# Side-chain replacements in a minibinder against TsocGM_06020

## The starting design and how it sat

The starting design was a helical minibinder of 84 residues, modelled against the bacterial UPF0178 protein TsocGM_06020. Nothing was measured experimentally: all structures and binding effects here were computational predictions.

Target sequence: MAIYVDADACPVKEEVYRVARRHGEKVFVVANAPLRVPADEAIELVVVRGGFEAADDWIAGQVGPGDLVVTADIPLADRSLKAGARALGPKGIPFADDSIGEALATRALLDQLRQAGQYGGGPPPFAKADRSRFLGKLDELLVAIRKERDRASRSRTDPGQGRAGGPM

Starting binder sequence: SRLMYEFYLLMRNDTPETMYLDAYDIDRIVNFFKASGVPEDFLREAQAAEAVVLANMDDLEEWDAARAEFHRIVREWLEREYGQ

Computed backbone of the complex, before any changes:
Amino acid sequence: MAIYVDADACPVKEEVYRVARRHGEKVFVVANAPLRVPADEAIELVVVRGGFEAADDWIAGQVGPGDLVVTADIPLADRSLKAGARALGPKGIPFADDSIGEALATRALLDQLRQAGQYGGGPPPFAKADRSRFLGKLDELLVAIRKERDRASRSRTDPGQGRAGGPM
Amino acid sequence: SRLMYEFYLLMRNDTPETMYLDAYDIDRIVNFFKASGVPEDFLREAQAAEAVVLANMDDLEEWDAARAEFHRIVREWLEREYGQ
């Protein structure tokens, strides 16, 4: 039903706006401080006081089946999946229940490797390829969510026929 | 070392699609290999693969191919060192 953007860690907000407009989906941009969002009825800024955990708690408390969360924060992605939503990282990698443990283990290991090795440098570059992957994957997920809504609606409204498959 | 073996176990069970390594992750891995004193020929191969990743950050197909090649090189070396 809506897209929730964890704005503190999202370099792809413009990409979210573009795809959401194409699909007619509502966007909540969730932050711990005011930030600029487009003047668009479908795009709403939500400022949650109380620090980083408060914004995560707010998102996790709002989402359910049919919603999508855009975040780089693996614990928030996990909570969102448990609430029945889908979760997508800003580099275009979707989270799944069976991949959360591996994602956490990977991050923990990479942090240990950094401590054991030579310091690498400044912030990681955000590749143009990552934006392209994100755009494509976001579009795929919104299509899938739409199909699930249409399938569920068709089953509920078609008592004499049984299941009617296919797209709208 | 134990950390290298843990890395082997993680890489053994994953693919480039299931273990997404960005440019920063790859740099951390190469620096770890350098600090760990891995054989020079492997270190040079890993560094060359990293350079290809960094050179292709603007083209999704080339970016993904370069990351997959880095993953393969590292995974195969770890398998030879810690596998079986």

The binder's first helix laid Leu3, Phe7 and Leu10 along a target helix, over a largely nonpolar strip from Ala105 to Leu113. In the following loop, binder Tyr20 rested against target Lys91 and Ile93. Helix 2 ran past target Arg107, Leu110 and Arg114 and reached a loop rich in glycine and proline. Farther along, the binder's Met57 loop and helix 4 met the target between Pro125 and Arg133.

Each round made one replacement in the running best and was compared with that design.

## Helix 2 and the binder's loops

Round 1. Under the D27G variant, interaction with the target was predicted to be essentially unaffected. Binder Asp27, in helix 2, had no consistent partner, and glycine only grazed target Tyr119. Nearby, binder Ala23 met target Pro124, and binder Asn31 gained contact with target Tyr119 and a hydrogen bond to the Gly117 backbone. Binder Met57 lost target Pro125. These shifts brought no net advantage, and the starting design remained the running best.

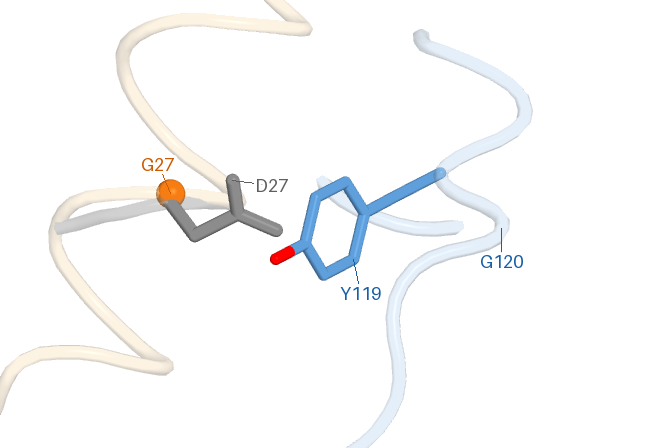
D27G near target Tyr119 and Gly120, with the old side chain in gray, the new one in orange and target residues in blue. In every panel, a dashed line is a polar contact in that particular model; the discussion ignores those that don't recur across predictions.

Round 2. In a word, the prediction for M57Y was worse. Binder Met57 had lain against target Pro125 and Ala127 while its backbone hydrogen-bonded to the backbone of Lys128 and Ala129. The tyrosine variant could not be placed reliably, so its contacts were unknown. A rigid ring may have fitted poorly where flexible methionine let the two backbones approach. Methionine stayed.

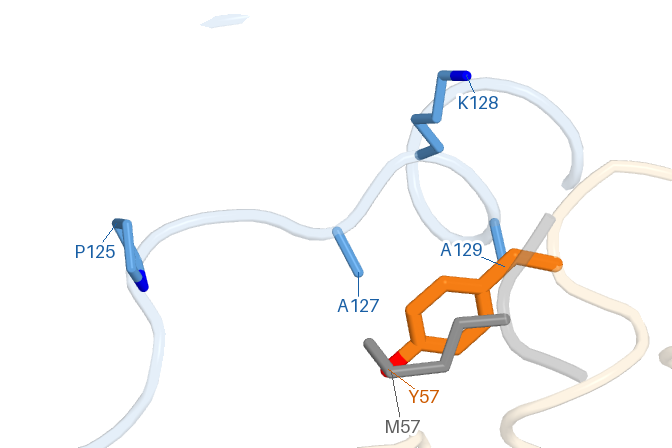
M57Y with target Pro125, Ala127, Lys128 and Ala129.

Round 3. D14S — predicted call: better. Binder Asp14, in the loop after helix 1, had pressed against target Glu102, putting negative charges side by side. Serine made only light contact with that glutamate. Relief of the repulsion was the likely benefit, with the small polar side chain still suiting a loop. D14S was carried into the running best.

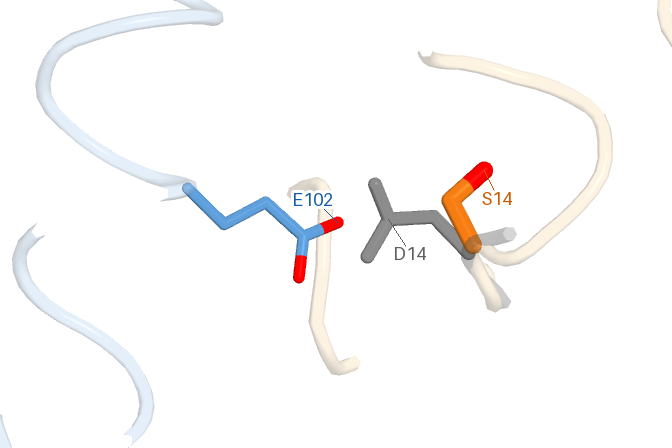
D14S beside target Glu102.

Round 4. Under D27G, now added to the Ser14 design, interaction with the target was predicted to be disfavoured. Here binder Asp27 brushed target Tyr119, and glycine kept no steady contact. So faint a loss hardly explained the result. Glycine can destabilise a helix, but the same replacement had been neutral in round 1, so any such cost seemed to depend on context. Asp27 was retained.

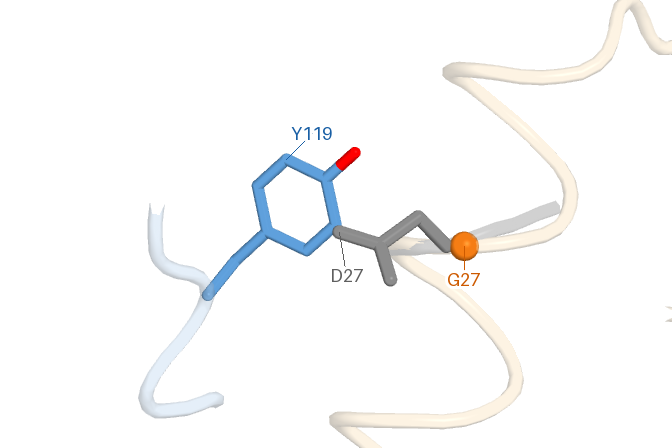
D27G beside target Tyr119.

Round 5. Summed up briefly, Y20I was far worse in the prediction. The ring of binder Tyr20 had rested on target Lys91 and Ile93, and the residue hydrogen-bonded to target Asp130 and Arg133. With isoleucine, no dependable arrangement of the complex emerged. Tyrosine probably tied the target's loop and helix together through its reach, flat ring and hydroxyl, none of which isoleucine could supply. The replacement was dropped.

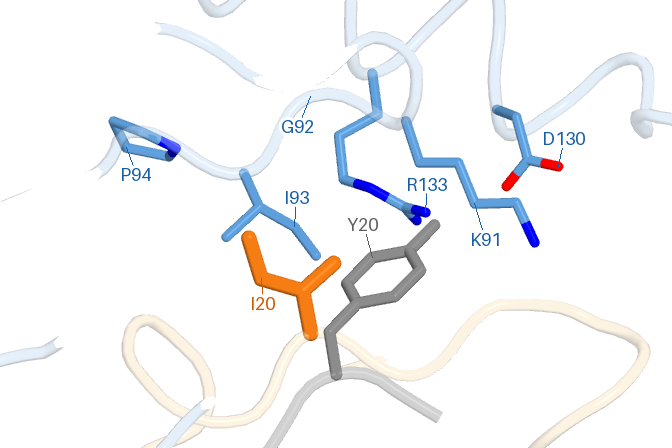
Y20I among target Lys91, Ile93, Pro94, Asp130 and Arg133.

Round 6. D25A — computed call: worse. Binder Asp25, in helix 2, had formed a salt bridge with target Arg107 and touched Leu110. Alanine kept the leucine contact but gave up the charge pair, which was the likely cause of the decline. The running best kept its aspartate.

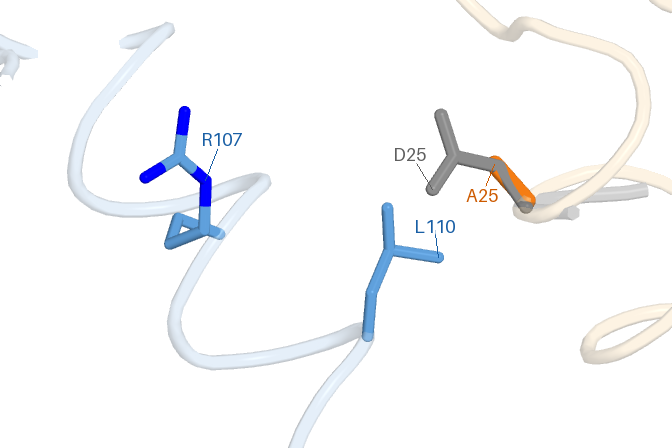
D25A with target Arg107 and Leu110.

## The target's proline stretch and the helix beyond it

Round 7. Under the W63Y variant, the modelled interaction was favoured. Binder Trp63, in helix 4, had contacted target Ala127, Ala129 and Asp130, with a hydrogen bond to the aspartate. Tyrosine kept only the alanine contacts. Elsewhere, binder Ala23, Asp27 and Leu54 closed on target Pro123, while binder Asp22 and Tyr24 lost their packing against target Lys91 and Pro124, respectively. The smaller ring may have let the surfaces settle differently, since its own contacts did not explain the gain. W63Y joined D14S in the running best.

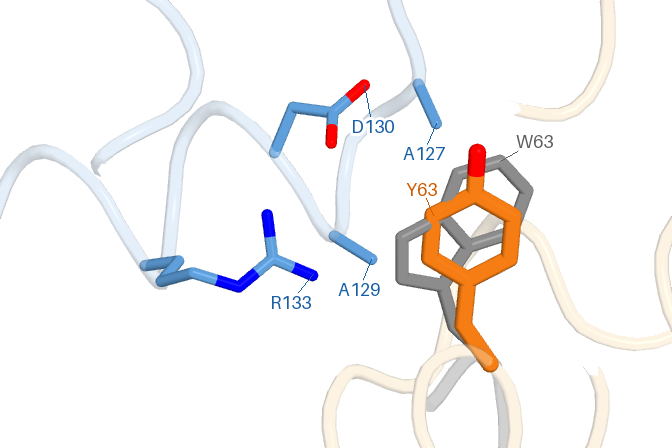
W63Y facing target Ala127, Ala129, Asp130 and Arg133.

Round 8. The one-word prediction for A23W was worse. Binder Ala23, early in helix 2, had sat against target Pro123. Tryptophan instead reached Pro124 and Pro125 and hydrogen-bonded to the latter's backbone. Binder Leu10 gained target Thr106, binder Tyr24 regained target Pro124, and binder Thr18 hydrogen-bonded to target Glu102. However, binder Asp27 and Leu54 left target Pro123, and binder Phe7 left target Leu113. The large ring apparently made its contacts at the expense of the surrounding fit, and it was not kept.

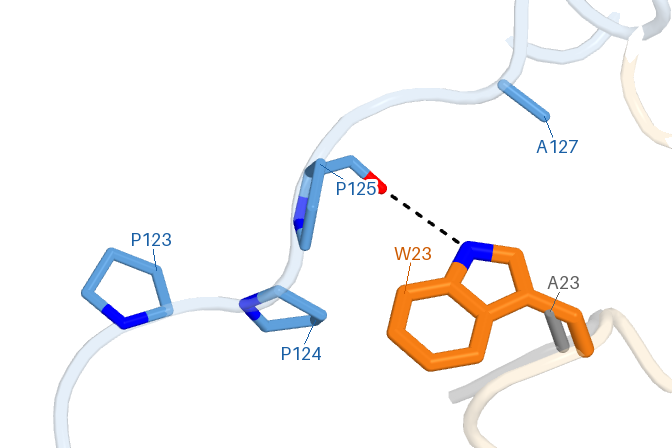
A23W alongside target Pro123, Pro124, Pro125 and Ala127.

Round 9. L60P — predicted call: worse. Binder Leu60, at the start of helix 4, had spanned target Ala129, Ser132 and Arg133. Proline reached only Ala129, and a new contact between binder Tyr24 and target Pro125 did not compensate. The shorter reach was the simplest explanation, though proline's constrained backbone could also have mattered. Leucine remained.

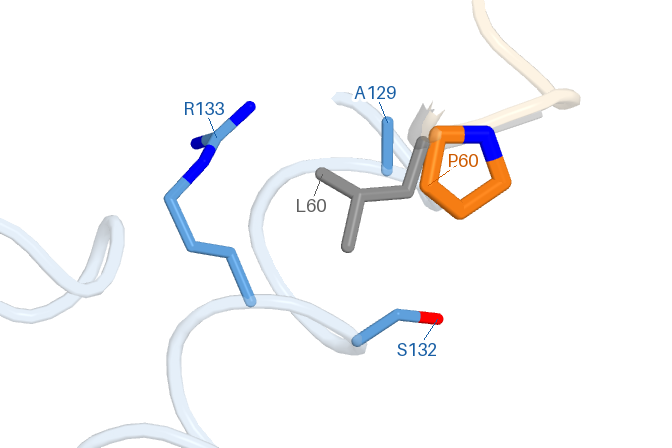
L60P with target Ala129, Ser132 and Arg133.

Round 10. With D59L, the computed interaction was about unchanged. Both aspartate and leucine at this binder loop position only skimmed target Ala129. The site seemed too peripheral for an added hydrophobic group to be buried usefully, and the running best was left as it was.

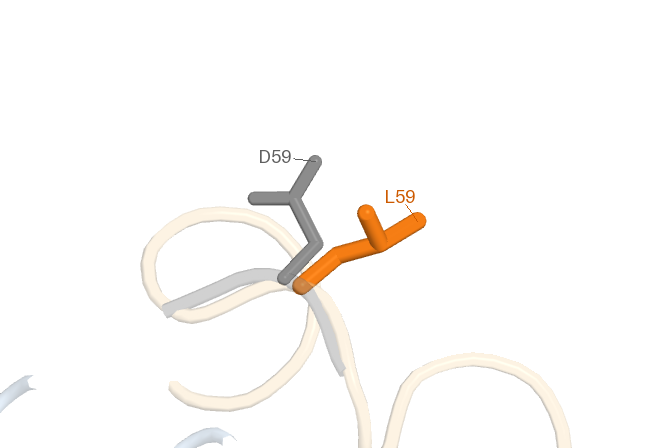
D59L, with no target residue close enough to be drawn.

Round 11. Put briefly, the prediction for A23E was far worse. Alanine had fitted against target Pro123, whereas the glutamate variant gave no trustworthy placement. A carboxylate beside the target's prolines would probably have shed water without finding a charged partner. Together with A23W, this suggested that binder position 23 suited a small, uncharged side chain. Alanine stayed.

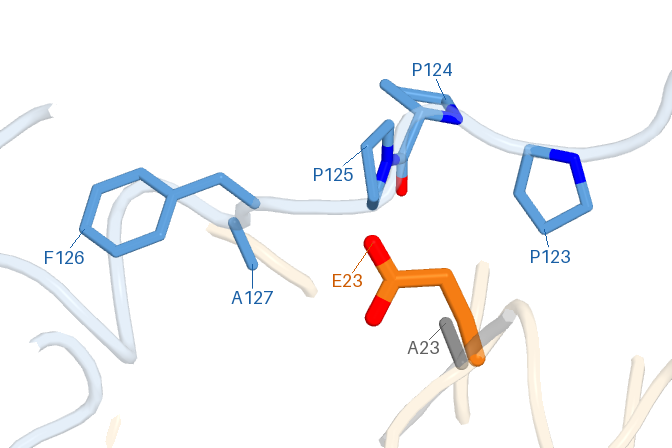
A23E laid onto the earlier design's pose, beside target Pro123, Pro124, Pro125, Phe126 and Ala127.

## The helical faces around target Leu113 and Arg133

Round 12. R28V — modelled call: far better. Binder Arg28, in helix 2, had lain against target Arg114 and hydrogen-bonded to the Gly121 backbone. Valine lost that bond but nestled among target Leu113, Arg114 and Tyr119. Binder Tyr24 gained target Tyr119 and Pro124, and binder Leu10 gained target Thr106, while binder Ala23, Asp27 and Leu54 withdrew from target Pro123. Removing a positive charge beside Arg114 and adding compact nonpolar contact could both have helped, and this round did not separate the two. R28V was carried forward with D14S and W63Y.

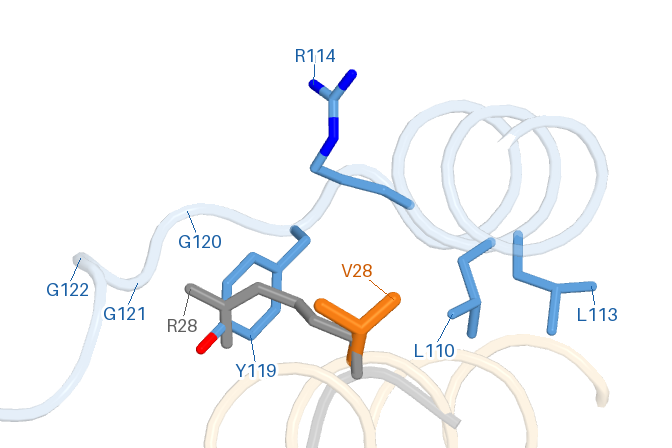
R28V among target Leu110, Leu113, Arg114, Tyr119 and Gly121.

Round 13. Under the D64L variant, binding was predicted to be disfavoured. Binder Asp64, in helix 4, had made a salt bridge with target Arg133, which leucine scarcely reached. The arginine paired with binder Glu17 instead and lost its hydrogen bond to binder Tyr20. Binder Tyr63 gained a hydrogen bond to target Asp130, and binder Tyr24 lost target Pro124. Asp64 may therefore have both balanced the arginine's charge and held it toward Tyr20. The aspartate was retained.

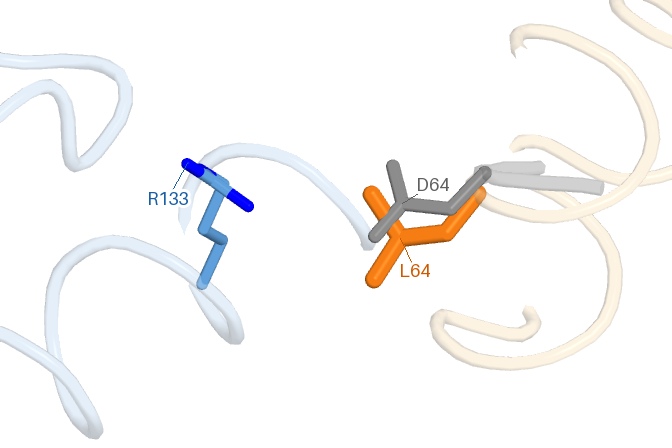
D64L beside target Arg133.

Round 14. In a word, the computed effect of L10I was neutral. Binder Leu10, in helix 1, had covered target Ala105, Thr106 and Leu109. Isoleucine lost Thr106 but kept the others, apparently supplying enough of the same nonpolar surface. The running best did not change.

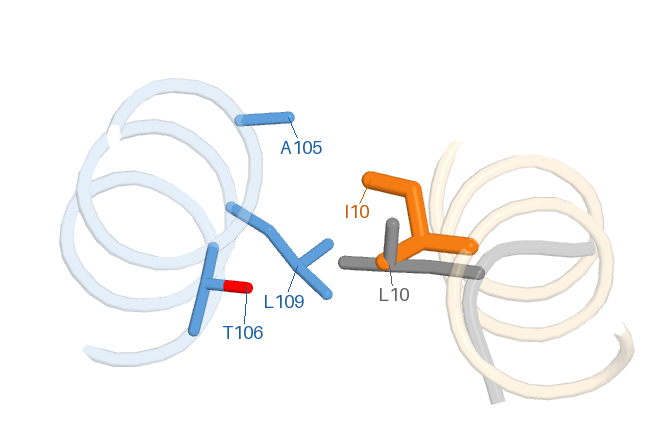
L10I against target Ala105, Thr106 and Leu109.

Round 15. L3I — predicted call: no real difference. Binder Leu3, near the start of helix 1, had rested on target Gln112 and Leu113. Isoleucine made lighter contact with those residues and with Leu109 and Ala116. This end of the helix seemed to tolerate either shape, and leucine was kept.

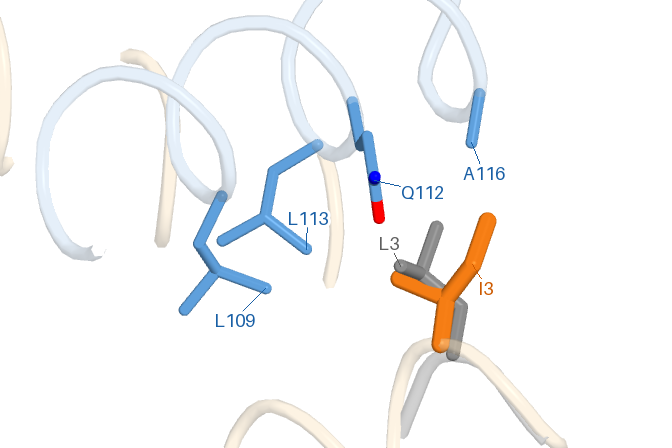
L3I near target Leu109, Gln112, Leu113 and Ala116.

## The whole interface

The overall best design was D14S+W63Y+R28V. It was predicted to be far better than the start, and its interface was modelled with confidence.

Final binder sequence: SRLMYEFYLLMRNSTPETMYLDAYDIDVIVNFFKASGVPEDFLREAQAAEAVVLANMDDLEEYDAARAEFHRIVREWLEREYGQ

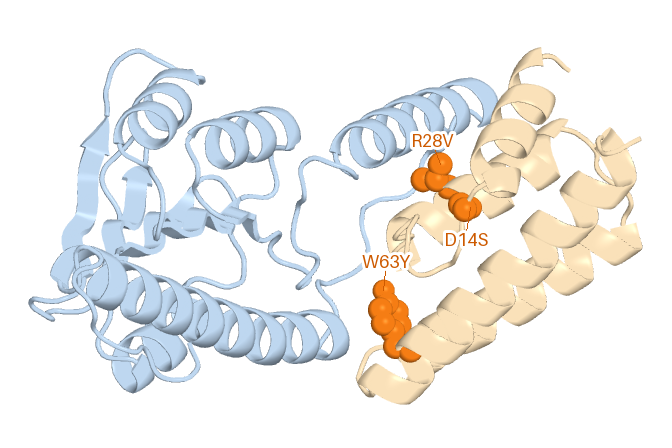
The whole final complex, with the target in pale blue, the binder in pale orange and the side chains that differ from the start as orange spheres.

The predictions favoured a binder that covered the target helix from Ala105 to Ala116 with nonpolar side chains. Binder Leu3, Phe7, Leu10, Val28, Ile29 and Phe32 provided that cover, although positions 7, 29 and 32 were not varied. Leucine and isoleucine served about equally at 3 and 10, while compact valine was strongly preferred to arginine at 28.

Around that surface, the predictions favoured binder aspartates at 25 and 64, opposite target Arg107 and Arg133, and neutral serine at 14, near target Glu102. They also favoured the binder's hydrogen-bonding Tyr20, flexible Met57 where the backbones paired, leucine's reach at 60, tyrosine over tryptophan at 63, and small alanine at 23.

The binder features to avoid, by the same predictions, were like charges beside target Glu102 or Arg114, a bulky or acidic residue at 23, tyrosine at 57, proline at 60 and, less consistently, glycine at 27. Trading the polar groups of Tyr20, Asp25 or Asp64 for plain hydrocarbon was disfavoured in each case tried.